Biochemist: The site on this TetR/AcrR family transcriptional regulator from Halapricum mixes leucines and aromatic rings with acidic side chains. How does a binder cover the oily surface without stranding polar groups?

Target: MDVPTGDPAGELSETRRELIEATRDAMCKHGFADLTMQAIADESKKSKAALHYHFDTKAELLAETLSYLLAEFIEEVDTGPKGDPEARLRALTEAQLFGPDGRDGDSSDHWEYHAMLIEIQSHAPHDETFAQQFTANYEYVRGLYADIIRNGIEQGVFEPVDPDRTAAHILAAIKGARVHHVTTEREDVAATVYDALIKQVLEPLRA

Starting 68-residue minibinder: MSEEELEYYKKLMELAQKIQEKFAEARKSGTPPDLTPDLLKIAEILDKMGFYSGKSIFHAIFYLVFFF

Predicted structure:
Amino acid sequence: MDVPTGDPAGELSETRRELIEATRDAMCKHGFADLTMQAIADESKKSKAALHYHFDTKAELLAETLSYLLAEFIEEVDTGPKGDPEARLRALTEAQLFGPDGRDGDSSDHWEYHAMLIEIQSHAPHDETFAQQFTANYEYVRGLYADIIRNGIEQGVFEPVDPDRTAAHILAAIKGARVHHVTTEREDVAATVYDALIKQVLEPLRA
Amino acid sequence: MSEEELEYYKKLMELAQKIQEKFAEARKSGTPPDLTPDLLKIAEILDKMGFYSGKSIFHAIFYLVFFF
Repeated sequence: MDVPTGDPAGELSETRRELIEATRDAMCKHGFADLTMQAIADESKKSKAALHYHFDTKAELLAETLSYLLAEFIEEVDTGPKGDPEARLRALTEAQLFGPDGRDGDSSDHWEYHAMLIEIQSHAPHDETFAQQFTANYEYVRGLYADIIRNGIEQGVFEPVDPDRTAAHILAAIKGARVHHVTTEREDVAATVYDALIKQVLEPLRA
Repeated sequence: MSEEELEYYKKLMELAQKIQEKFAEARKSGTPPDLTPDLLKIAEILDKMGFYSGKSIFHAIFYLVFFF
């Protein structure tokens, strides 16, 4: 019998999705170090045995949860030909300045990461591997911005600006805001630059 | 930062570039990418470097892919 009674394939997929969402929620409540399969089971209202039916290890469940969250973020900012290009620019810019949890989230890990990134990046002028890697990442993120802008121009919602130059402008402002935030005693540089980017760059894009 | 730590970051950046390539391919095909093998390798390296929080590991992976 190849045709399921009810929807077993759909129910199994729903169960995996529920476990992924429960893992996300449990991570937010407990952090990774305190996270147990039991805590995830409690969050999902499933037994530990049910969890192990789908995932062999905590690491596997976490990796699939991370993969889901990354894909969901990309879909929010980068996919969908009928999307709202302005909303996508805002979402990507908010994540770039405040981290994946957004402006209202906890940004402490975001700023700790960027403080460390400044130290790593200081090696690039004298380390060809880092220079190539930072170049590739810069071009990747600039490409995300440029694609959103290009799609908005094609949809007629943005003025016909140069997408690559506009993307470069936005990234320079973001980089400057990060550097000032982590190297000075100013506490609101990211918010100030975000508001300026919205008012001075993104809103004027409107056709 | 030690030379050992810098070598870990070079490997992390290489894996992040692989993830970026998988996203680009997934955008063409319209199917979600399979990132599990790459994410497990990144998590192993981050653990060796002393990243112990699941939220910190998620943020580190997110930053590696989107925020150089």

Structural biologist: It brings three helices and their loops to the task. Every structure and effect we discuss is a prediction, with no binding measurements behind it.

Biochemist: What does the binder's Y52→L do?

Structural biologist: Y52, in a loop, has no lasting hold on the target. The substitution is predicted to be tolerated. Leucine makes no consistent contact either, and the starting design remains the template, our best so far.

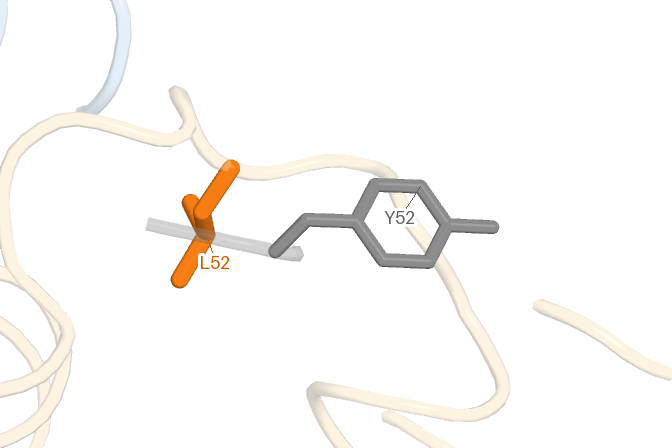
Y52→L, with the old side chain gray and the new one orange; target residues, blue in close-ups, are too distant to appear. Dashes in these pictures mark polar contacts in a single prediction; the text follows the consensus of the predictions, so the two can differ.

Biochemist: And S56→K, in the same loop?

Structural biologist: S56 only grazes the target's D109. Predicted affinity holds level, so serine stays. Lysine lies against D109 and forms a salt bridge with the target's E112, but desolvating the charges may cancel the benefit.

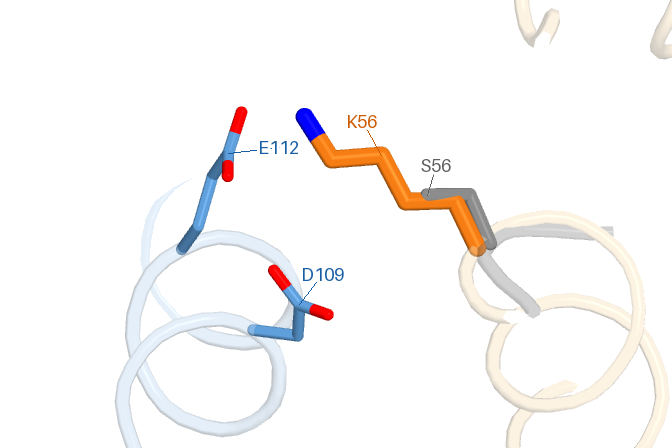
S56→K beside target D109 and E112.

Biochemist: What about F67→S in helix 3?

Structural biologist: The ring rests against the target's A95, Q96 and R178. Predicted affinity rises, and this variant becomes the template. Serine hydrogen-bonds to target H114 and R178, suggesting that a small polar group suits this spot better than a bulky ring.

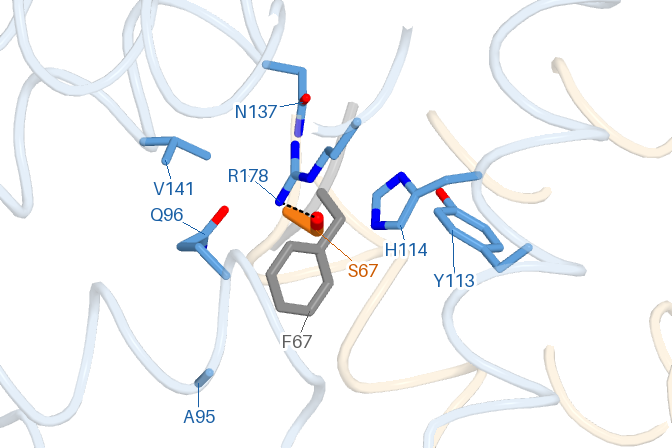
F67→S among target residues including Q96, H114 and R178.

Biochemist: How do T36→V and F58→W fare together?

Structural biologist: T36, in helix 2, touches target A63, while F58, in helix 3, meets R24, T65, L66 and L69. The pair gives a predicted gain and is carried forward. Valine adds target E64; tryptophan trades R24 and T65 for L70 and P100. Fuller nonpolar packing is a plausible reason, though neither substitution can be credited alone.

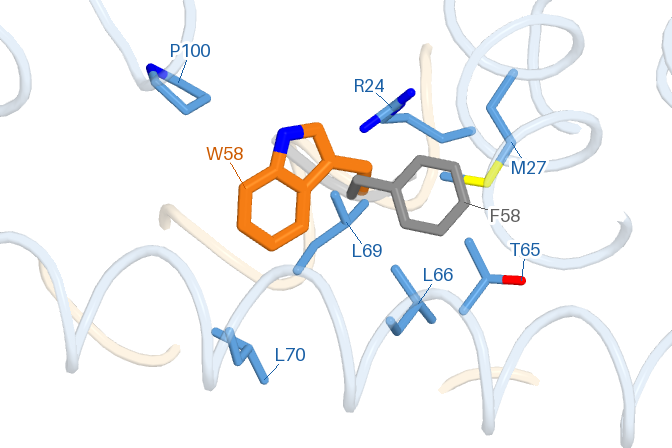
F58→W with target residues including L66, L69, L70 and P100.

Biochemist: What happens with M1→L plus K55→R?

Structural biologist: The binder's terminal M1 leans on target E119 and I120, and its loop residue K55 pairs with E112. Predicted affinity is essentially unchanged, as is the template. The replacements keep those partners, including the backbone hydrogen bond to E119, so they probably do the same jobs.

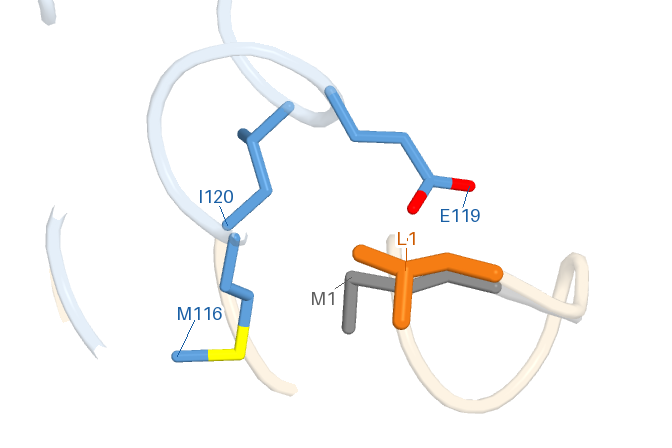
M1→L near target M116, E119 and I120.

Biochemist: And F66→T, in helix 3?

Structural biologist: F66 nestles among the target's L70, F73, I74, Y140 and L144, with a backbone hydrogen bond to Q96. The predicted loss is large. Threonine retains only F73 and the backbone bond, probably leaving a hydrophobic pocket underfilled.

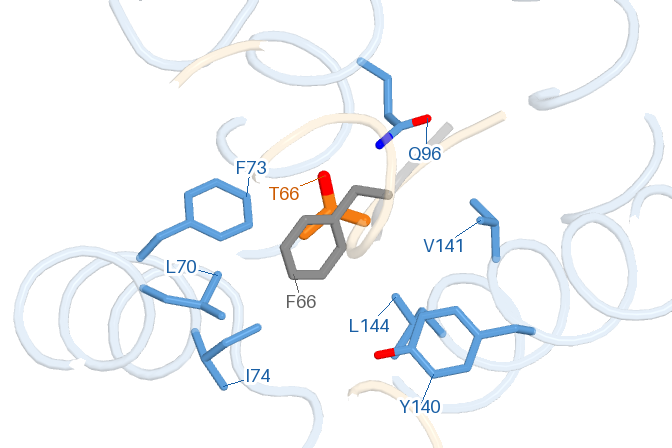
F66→T amid target residues including L70, F73, I74, Y140 and L144.

Biochemist: What about combining Y52→G with K55→R?

Structural biologist: Y52 has no regular partner, and K55 bridges to target E112. The combination is predicted to be tolerated but is not adopted. Glycine brushes target A33, while arginine turns to D101, D106 and D109. Exchanging acidic partners apparently brings little net benefit.

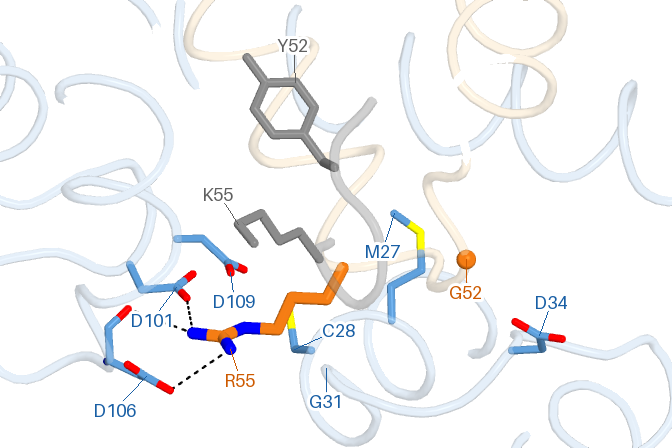
K55→R and Y52→G, with target residues including D101, D106 and D109.

Biochemist: And R27→K in helix 1?

Structural biologist: R27 forms a salt bridge with target D78. Predicted affinity hardly moves, and arginine stays. Lysine hydrogen-bonds to target T79 instead, suggesting that the bridge is replaceable.

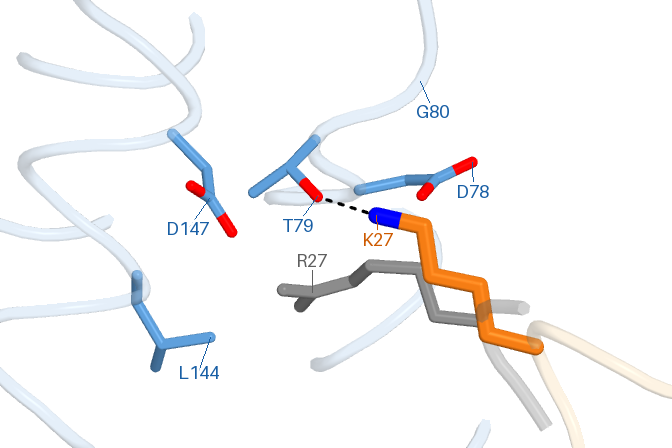
R27→K near target D78, T79 and D147.

Biochemist: What does F66→Y do?

Structural biologist: The template's phenylalanine occupies the pocket lined by target L70, F73, I74, Y140 and L144. This variant is a poorer predicted binder, though less so than with threonine. Tyrosine hydrogen-bonds to target D78 but loses L70 and I74. Accommodating the hydroxyl may draw the ring away from its nonpolar neighbors.

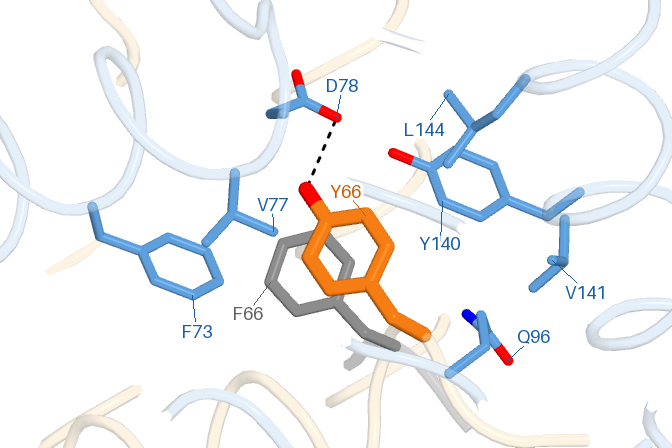
F66→Y with target residues including F73, D78, Y140 and L144.

Biochemist: And K10→R together with F66→N?

Structural biologist: K10, in helix 1, bridges to target D127 and lies along T129, F130 and Q133; F66 fills its pocket. Predicted affinity falls steeply. Arginine preserves the salt bridge, whereas asparagine keeps only the backbone bond to target Q96. Given the threonine result, the emptied pocket is the likelier cause, although arginine may contribute.

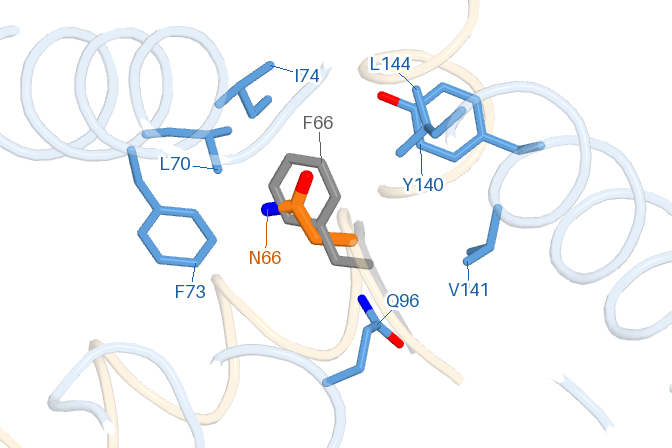
F66→N among target residues including F73, I74, Q96 and Y140.

Biochemist: How does L6→Y fare in helix 1?

Structural biologist: L6 sits against target H123 and F130. The substitution is predicted to be damaging. Tyrosine keeps both and even hydrogen-bonds to H123, so local contacts don't explain it. Elsewhere, the binder's K55 loses its salt bridge, perhaps reflecting a shifted fit.

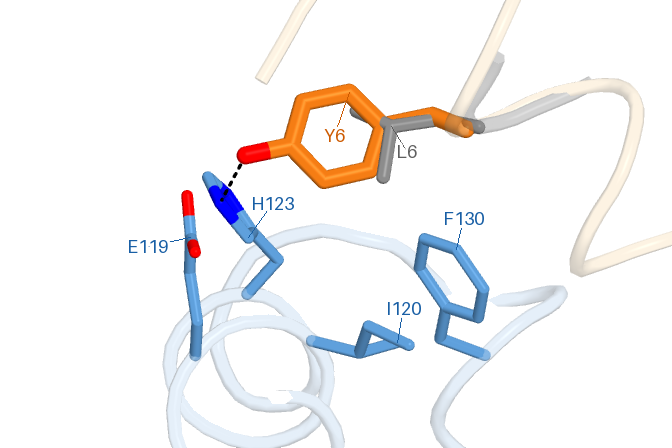
L6→Y beside target residues including H123 and F130.

Biochemist: What about K10→A?

Structural biologist: Lysine offers its charge to target D127 and its chain to T129, F130 and Q133. There is a predicted loss. Alanine retains F130 and a backbone bond to Q133, so the missing salt bridge and reduced packing probably account for it.

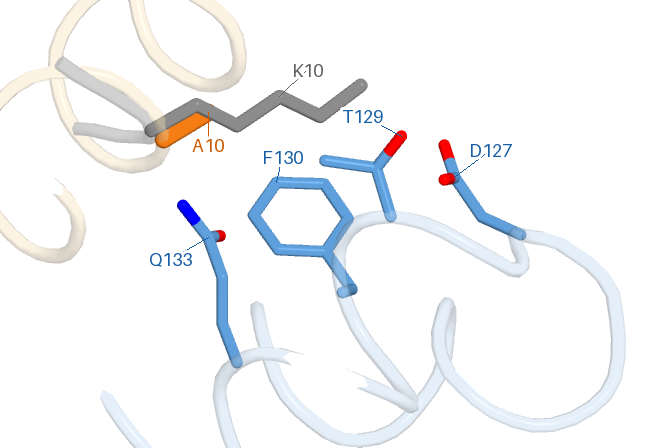
K10→A with target D127, T129, F130 and Q133.

Biochemist: And Q17→M, further along that helix?

Structural biologist: Q17 just skims target A136. Predicted affinity falls. Methionine touches both Q133 and A136, yet elsewhere the binder's L39 loses target A63 and its F66 loses L144. The added contact may come at the expense of the overall fit.

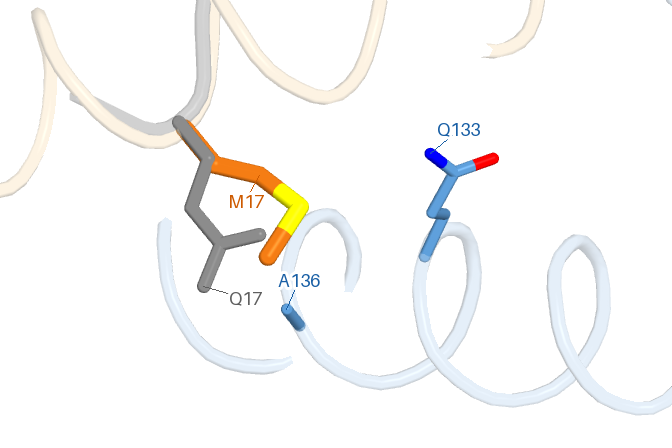
Q17→M beside target Q133 and A136.

Biochemist: What do K10→E and L64→F do together?

Structural biologist: K10 pairs with target D127, while L64, in helix 3, lightly touches Y113 and N137. The variant is a far poorer predicted binder. Glutamate puts a negative charge beside D127, and phenylalanine presses against target Y113 and L117. Repulsion would fit the alanine result, but the new ring could share responsibility.

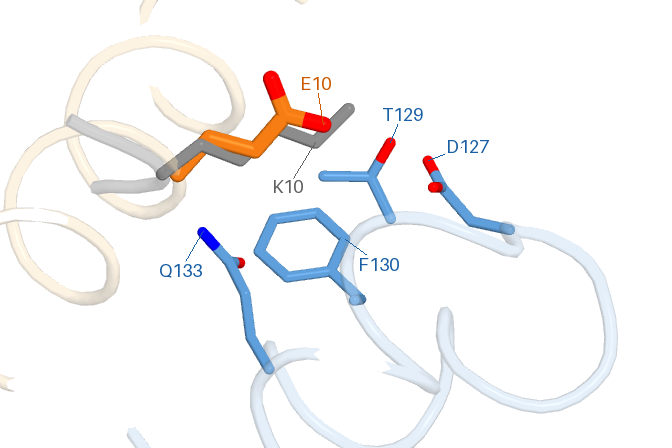
K10→E facing target D127, T129, F130 and Q133.

Biochemist: And A43→I in helix 2?

Structural biologist: A43 makes only glancing contact with target F32. The substitution is predicted to be advantageous and enters the template. Isoleucine reaches target L62, A63 and L66, probably covering hydrophobic surface that alanine is too short to bury.

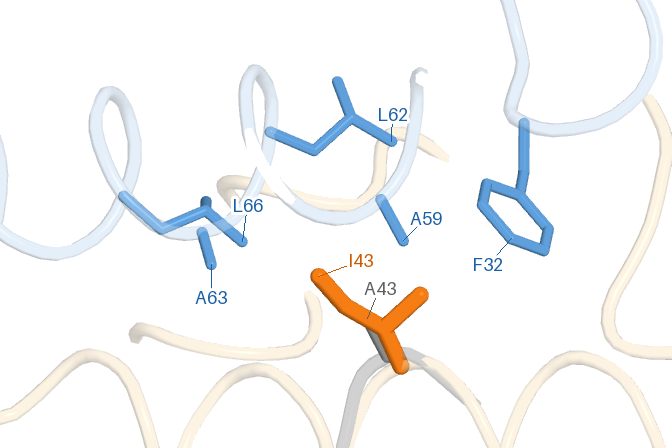
A43→I with target residues including F32, L62, A63 and L66.

Biochemist: How about M13→L with S56→A?

Structural biologist: M13, in helix 1, lies against target F130, Q133 and F134; in the current template, S56 makes backbone hydrogen bonds with D109 and Y113. Predicted affinity falls. Leucine keeps methionine's partners, but alanine loses those bonds, and the binder's K55 lets go of target F32 and E112. A disturbed loop may be responsible, though the two effects cannot be separated.

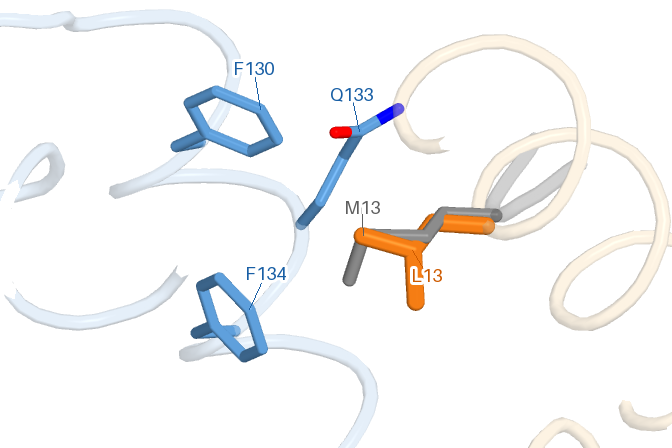
M13→L against target F130, Q133 and F134.

Biochemist: What does F68→Y do at the binder's tip?

Structural biologist: F68 rests on target L117 and I120. The result is a predicted loss. Tyrosine moves to target Y138 and K175, with backbone hydrogen bonds to Q121 and K175. These apparently fail to compensate for leaving the nonpolar patch.

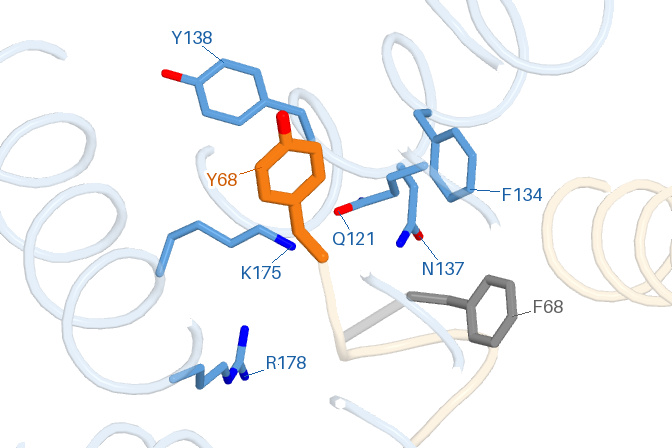
F68→Y with target residues including Q121, Y138 and K175.

Biochemist: Which design comes out best overall?

Structural biologist: The one carrying T36→V, A43→I, F58→W and F67→S. It is a far better predicted binder than the start, and its interface is modelled with confidence.

Final sequence: MSEEELEYYKKLMELAQKIQEKFAEARKSGTPPDLVPDLLKIIEILDKMGFYSGKSIWHAIFYLVFSF

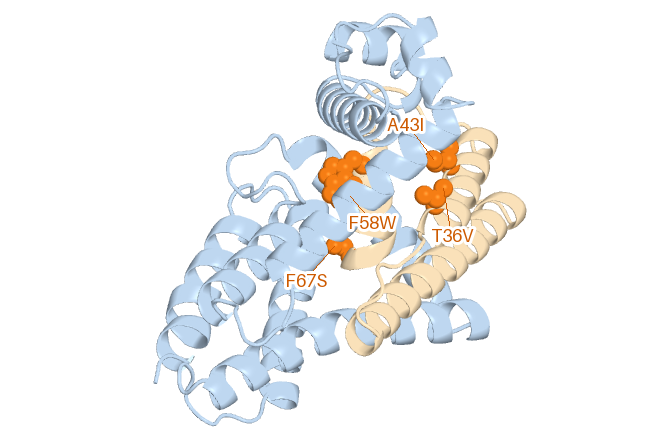
The final complex, with the target pale blue, the binder pale orange and side chains that differ from the start as orange spheres.

Biochemist: So what does this target want from a binder?

Structural biologist: The predictions favor close nonpolar packing with selected polar partners. Binder F66 suits the pocket around target F73, I74 and Y140, and F68 suits L117 and I120. Isoleucine at 43, along with V36 and W58 as a pair, covers the target helix from L62 to L70. On helix 1, L6 and M13 meet target F130, while position 10 favors a long, positive side chain beside D127. Position 67 prefers serine to phenylalanine, although its hydrogen bonds do not persist in every model.

Binder positions 1, 27, 52 and 55 accept the alternatives tried. The predictions argue against small polar residues at 66, tyrosine at 6, 66 or 68, methionine at 17, and removing or probably reversing the charge at 10. An extra hydrogen bond or salt bridge is not enough by itself, especially if it costs hydrophobic packing.